# Reading a nanobody interface with a LamD-like capsid decoration protein

The target, a LamD-like capsid decoration protein: MPRLSTETFGSGDQSWLGSEHGISNARTETLDISAFTAGTHYPDGYIRSGQTVAKVGGMLVPYDATEGTVTGAGIIAGHVLFDAKVSGAADFPVALIDHGRVIASKVPGGFTKPAAAAKLSATTIVYV

The starting nanobody, numbered sequentially like the target: DVQLVESGGGLVQAGGSLRLSCAASGFTYGNSLMYWGRQAPGKGREWVSGINSGDGSIAYASSVKGRFTISRDNAKNTLYLQMNNLKPEDTALYYCAKFQIFLDSSGKLKAENYWGQGTQVTVSS

Folding the sequences together gives this model.
């Protein structure tokens, strides 16, 4: 018996987006959910739009502002574009903004643009 | 309407190989990731491997890395999964999926995930 399944993702709060530039070129990447902490990163069951991520081992992990540039966790890969429901322990795809303008004060989690240029080297984002 | 039809599943002994195919039709254009997932009896869905259609980048779950190879034939609009050195733990319903980003009629960005019906892979010891 064939079955078809479709899931539509909600936009969430996208007020952190500073322009339409970069949105049409959003990348699709796999999020490593085991690197995220439920109480910290998805206390309401969602990885929320604007979540800052890094890339380690080919997968997205939380950006760690206290990490340098050695492991990759301290280098911003971008921001998650849509709310993504966390349903279990399986890794899942997300849309990633790595280009365009981002309003830093509206990024969730108390984001501050890093001062070190090396921590921004993986994106072409302009923080405003 | 997006359709994804998997084939190539079956019964195989541990250490054996299978090649899965996913024929895709009814595409909408936009940024997308095509991927394989699986669901074992009594377990949740597991992401296995994917290809980004933009830059062609590939990723694998750690449980299959080195044993499975994902590939795509754009002329046939078909996604493949070559599975080598199969283990009983690989027994699952394998499904093809597409995660797609697009602009709706009001100009708002949306994302959708589409799944096929799946093909059964059973690995005997």
């Amino acid at each position: 018996m064939p079955r078809l399944s479709t899931e539509t993702f909600g936009s969430g709060d996208q007020s952190w987006l500073g322009s339409e530039h970069g949105i049409s070129n959003a990348r699709t990447e796999t999020l490593d959910i085991s690197a995220f902490t439920a109480g910290t990163h998805y206390p309401d069951g969602y990885i929320r739009s604007g979540q800052t991520v890094a890339k380690v081992g080919g997968m997205l992990v939380p950006y760690d502002a206290t990490e340098g540039t050695v492991t990759g966790a301290g280098i911003i890969a971008g921001h998650v574009l849509f709310d993504a429901k966390v349903s279990g322990a399986a890794d899942f795809p997300v849309a990633l903004i790595d280009h365009g303008r981002v309003i830093a004060s509206k990024v969730p989690g108390g984001f501050t643009k890093p001062a070190a240029a090396a921590k921004l080297s993986a994106t072409t984002i302009v923080y405003v | 309407d997006v359709q994804l039809v998997e084939s190539g599943g079956g019964l195989v002994q541990a250490g054996g190989s299978l090649r899965l195919s996913c024929a895709a039709s009814g595409f909408t254009y936009g940024n997308s990731l095509m991927y394989w997932g699986r669901q074992a009896p009594g377990k949740g869905r597991e992401w296995v491997s994917g290809i980004n259609s933009g830059d062609g980048s590939i990723a694998y779950a750690s449980s299959v890395k080195g044993r499975f190879t994902i590939s795509r034939d754009n002329a046939k609009n078909t996604l493949y999964l070559q599975m080598n050195n199969l283990k009983p733990e690989d027994t699952a319903l394998y499904y093809c999926a597409k995660f797609q980003i697009f602009l709706d009629s009001s100009g708002k960005l949306k994302a959708e995930n589409y799944w096929g019906q799946g093909t059964q892979v059973t690995v005997s010891s």

All structures and binding changes here come from computation on predicted interfaces, and none is measured.

## The edges of the interface

Is a colleague justified in thinking that the nanobody mutant D55->E + E112->H binds more poorly than the starting design?

Prediction: Yes, binding weakens. Originally, binder D55 forms a salt bridge with target R27, and binder E112 hydrogen-bonds to target T8. The mutant has no reliable pose to show which change matters, and the start remains our working design.

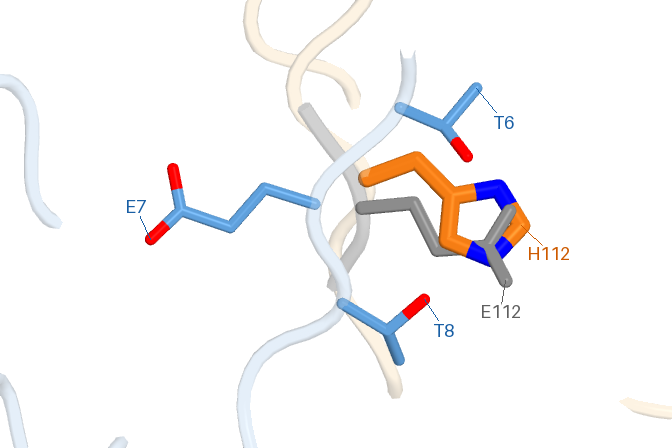
E112->H beside target T6, E7 and T8, with the old side chain gray, the new one orange and target residues blue. Here and below, any dashes link polar atoms that lie close in one sampled model; the text counts only contacts that most of the models share.

Which way does binding move with G30->S + I58->P?

Prediction: It stays about level. Neither position holds a steady target contact before or after. Elsewhere, binder A59 gains packing against target M59 while binder S32 loses its backbone hydrogen bond to target T28, perhaps an even trade. We keep neither mutation.

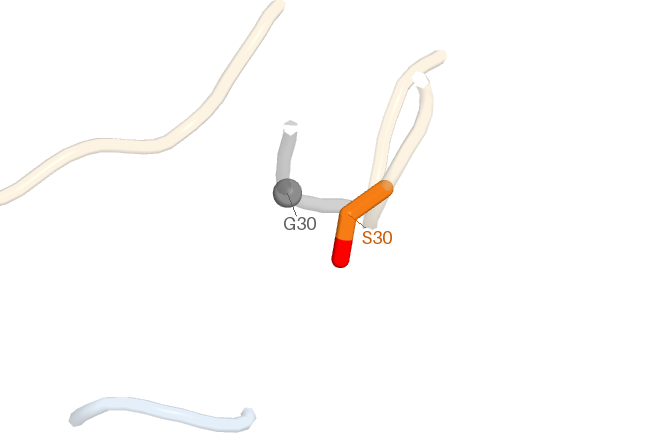
G30->S, with the old binder laid onto the new pose and no target residue near enough to draw.

Would we expect S32->I + N52->R to bind less well than the working design?

Prediction: Yes, weaker binding is expected. Binder S32 bonds to target T28 through its backbone, and binder N52 grazes the same residue. Two larger side chains may crowd this spot, though the mutant cannot be placed with confidence.

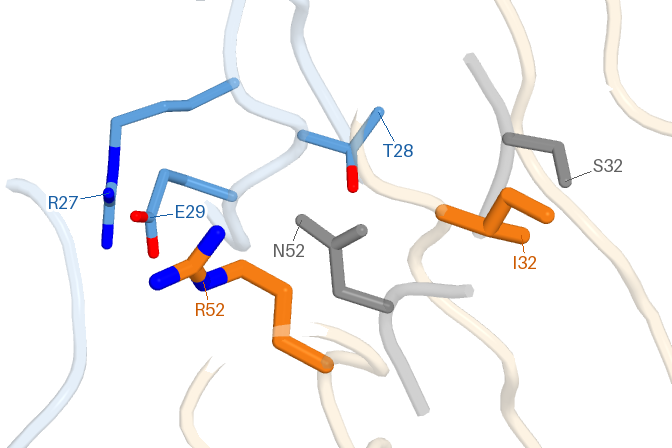
S32->I + N52->R near target R27, T28 and E29.

## CDR3 and the target's strands

Suppose someone claims that F99->Y + K110->A weakens binding. Do you agree?

Prediction: The claim holds. Binder F99 rests against target F9, T28, P93, V94 and A95, a largely nonpolar patch, while binder K110 only brushes target F82. Without a dependable mutant pose, we cannot separate the added hydroxyl from the lost lysine.

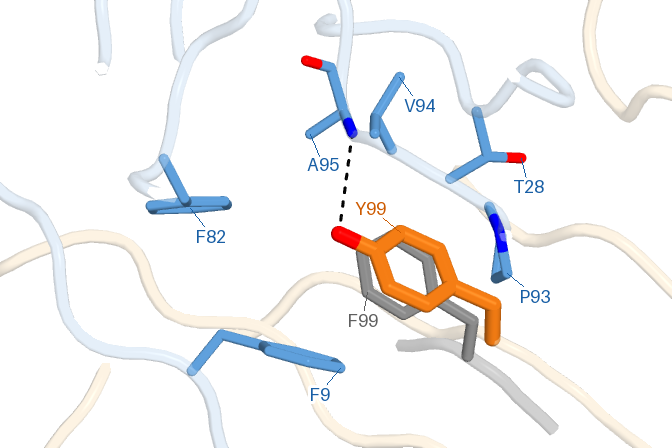
F99->Y among target F9, T28, F82, P93, V94 and A95.

Where does S32->A + L33->I + F99->Q + I101->F take binding?

Prediction: Far downward. All four original residues meet target T28, and binder I101 also lies against target A26 and A95. Polar glutamine may suit the patch around binder position 99 poorly, but the pose is uncertain and no mutation is isolated.

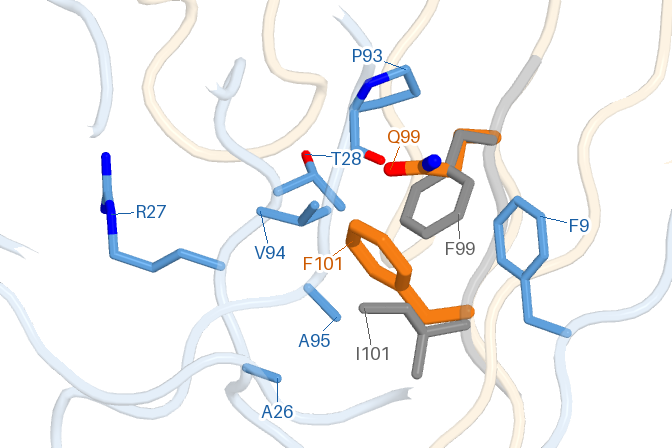
F99->Q + I101->F laid onto the earlier pose, with target F9, A26, R27, T28, P93, V94 and A95.

Should we anticipate a loss from F99->I + N113->S?

Prediction: Yes, a large one. Binder N113 pairs with target E7 backbone to backbone, which serine could also do in principle. Suspicion therefore falls on isoleucine covering less of the nonpolar patch than a ring does, although no trustworthy pose confirms this. The start is still our working design.

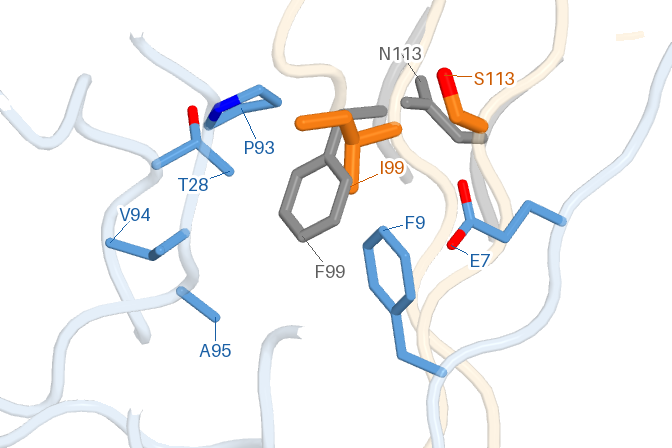
F99->I + N113->S laid onto the earlier pose, with target E7, F9, T28, P93, V94 and A95.

## Around the target's helix and R27

A colleague expects N31->R + D55->N to bind more poorly. Is that so?

Prediction: No, it binds far more strongly. Binder N31 hydrogen-bonds to the backbone of target A26; the longer R31 reaches the backbone of target S24 and lies against N25, both in a helix. Binder N55 gives up the salt bridge to target R27, while binder V2 and N52 gain packing on target L4 and T28, respectively. Arginine's reach is a plausible cause, but the mutations arrive together, and both enter the working design.

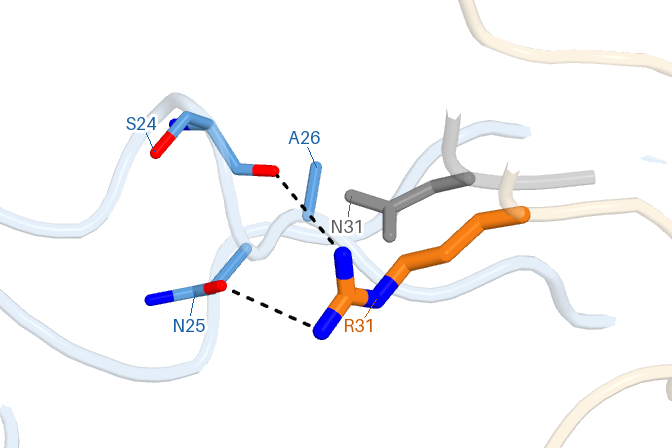
N31->R beside target S24, N25 and A26.

In which direction does G54->D + N55->D + F99->Y + L109->M move binding?

Prediction: Upward. Binder D55 regains the salt bridge with target R27, which the new D54 just grazes. Binder Y99 keeps the ring's packing and adds a hydrogen bond to the backbone of target A95. Binder M109 retains target I23 and F82 and adds S24, although binder R31 loses its bond there.

We carry all four forward without crediting any one. Tyrosine also appears in an earlier losing pair, so the company it keeps seems to matter.

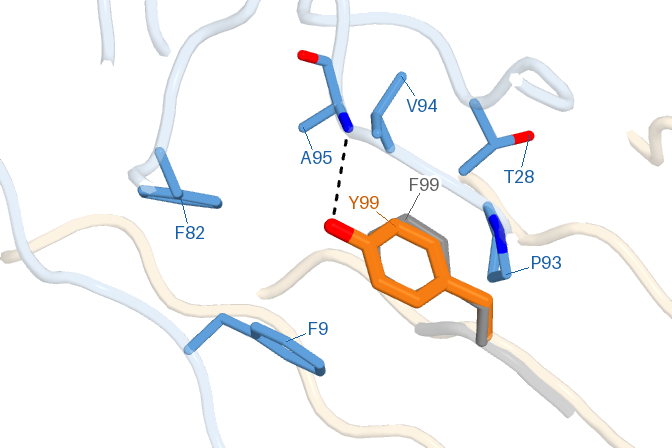
F99->Y surrounded by target F9, T28, F82, P93, V94 and A95.

## CDR3 near target F9 and F82

Would you expect Y99->N to bind less well than this working design?

Prediction: Yes, binding falls. The binder adopts a different pose, with N99 against target F82 and tyrosine's contacts gone. A small amide probably cannot replace a broad ring on a nonpolar surface.

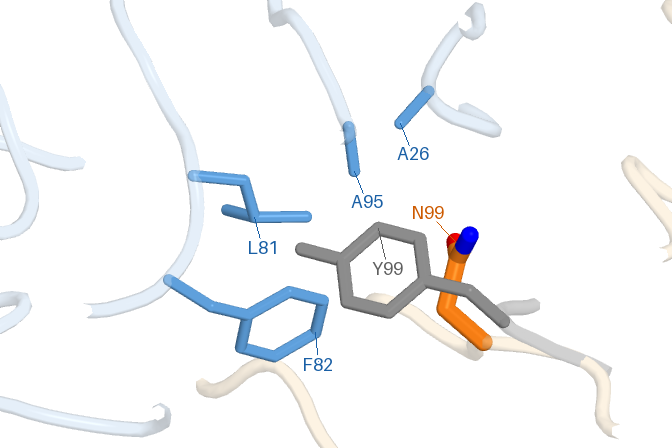
Y99->N with target A26, L81, F82 and A95, the old binder laid onto the new pose.

Is it true that K110->P makes a poorer binder?

Prediction: Yes, a much poorer one. Binder K110 only skims target F9, G10 and F82, so its contacts do not explain the drop, and the mutant has no reliable pose. Proline restricts the backbone and might distort the neighboring binder stretch that pairs with a target strand.

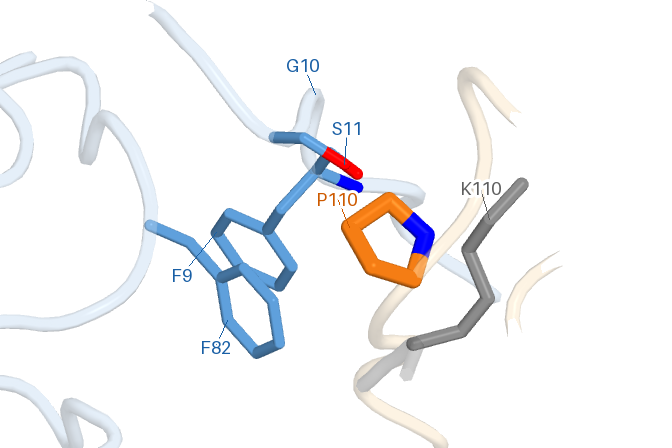
K110->P near target F9, G10, S11 and F82.

Does binding rise or fall with A111->H?

Prediction: Neither; it stays roughly flat. Binder A111 shares a backbone hydrogen bond with target F9 and nestles against F9 and F82. Histidine keeps only the F82 contact. Gains elsewhere may compensate, as binder R31 bonds to target S24 again and binder A59 meets target M59. The working design is unchanged.

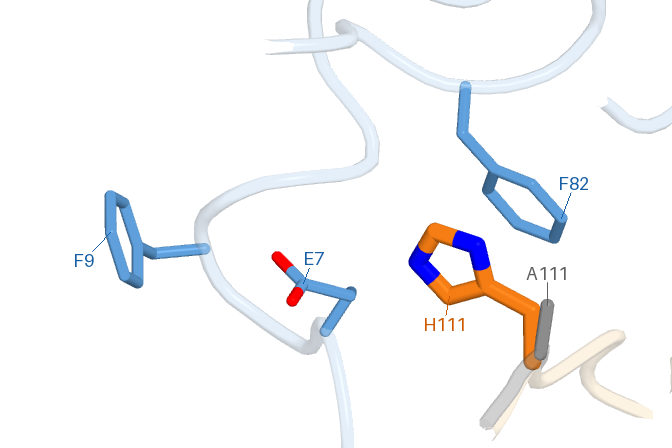
A111->H beside target E7, F9 and F82.

## The surface around target A26 and A95

Would one anticipate weaker binding from R31->N + K110->A?

Prediction: Yes, it weakens. Binder position 31 trades packing against target N25 and R27 for a hydrogen bond to the backbone of A26, and binder A110 keeps only a glancing contact with target F82. This fits a preference for arginine, but K110->A now features in two losing pairs and may contribute. We keep neither mutation.

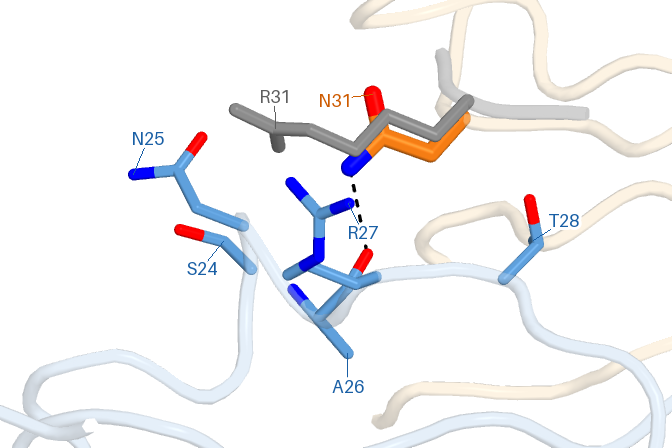
R31->N with target S24, N25, A26, R27 and T28.

Your neighbor thinks I101->L reduces binding. What is your opinion?

Prediction: Binding strengthens instead. Both isomers contact target A26, R27, T28 and A95. Binder M109 gains target L81, while binder Y99 stops packing against target A95 but keeps its hydrogen bond. These contacts hardly explain the gain; perhaps branching farther from the backbone fits better. L101 joins the working design.

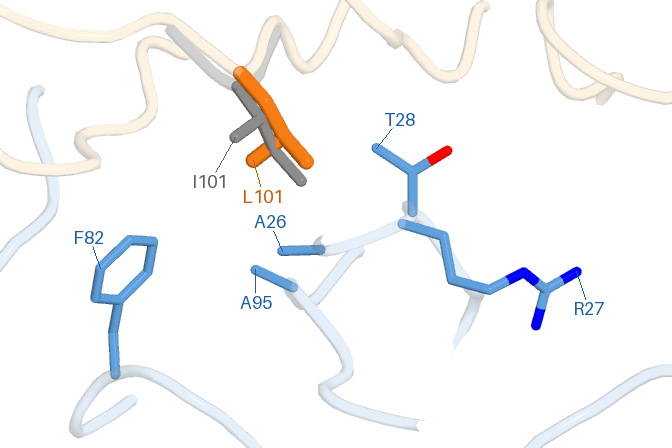
I101->L among target A26, R27, T28, F82 and A95.

Which way does Y99->P send binding?

Prediction: Downward. The pose changes, and binder P99 meets only target F82. Proline offers neither the aromatic face nor the hydroxyl, which probably explains why the old patch is abandoned. Tyrosine stays.

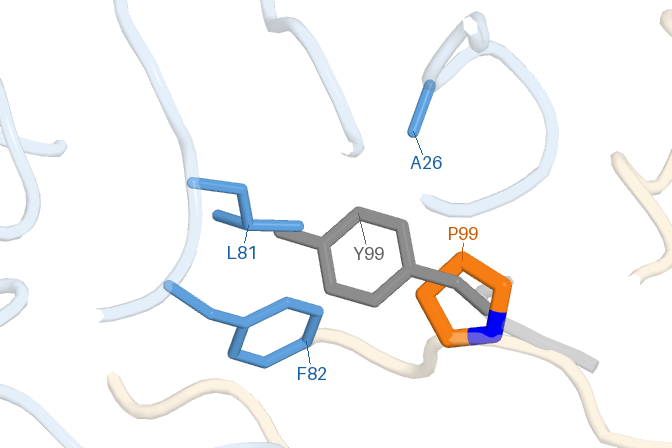
Y99->P with target A26, L81 and F82, the old binder laid onto the new pose.

Should we expect Y99->I + A111->G to bind less well?

Prediction: Yes, far less well. Binder I99 retains only target F9, and binder G111 keeps its backbone bond but loses alanine's packing against target F9 and F82. The pose shifts, costing binder S32, L33 and Y35 contacts despite some framework gains. Trimming both side chains probably leaves too little nonpolar surface, and we keep neither.

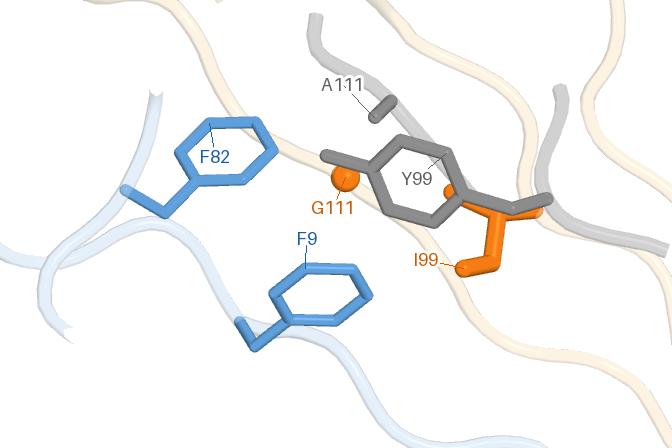
Y99->I + A111->G beside target F9 and F82, the old binder laid onto the new pose.

## The whole interface

The best design carries N31->R + G54->D + F99->Y + I101->L + L109->M and is predicted to bind far more strongly than the start, with a confidently modelled interface.

Its sequence: DVQLVESGGGLVQAGGSLRLSCAASGFTYGRSLMYWGRQAPGKGREWVSGINSDDGSIAYASSVKGRFTISRDNAKNTLYLQMNNLKPEDTALYYCAKYQLFLDSSGKMKAENYWGQGTQVTVSS

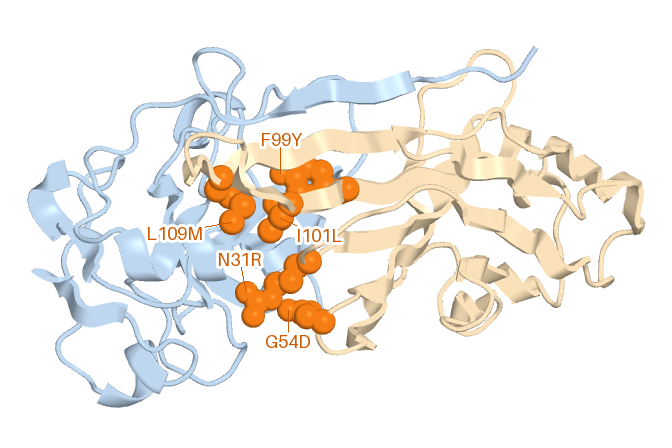
The final complex, with the target pale blue, the binder pale orange and side chains that differ from the start as orange spheres.

What, then, does this target want? The predictions favor an aromatic ring at binder position 99 over target F9, T28, P93 and V94, where tyrosine can also bond to the backbone of A95. Beside it they favor leucine at 101, the only gain traced to a single mutation. With less certainty, they favor binder R31 and M109 against the target's helix and an acidic D55 facing target R27, though one much improved mutant lacks that salt bridge.

In the favored pose, binder A111, N113 and W115 pair their backbones with target F9, E7 and S5, while binder W47 covers target T30, M59 and D91. The predictions argue against proline at binder position 110, against asparagine or proline at 99 and probably other nonaromatic residues there, and against enlarging positions 32 and 52 together.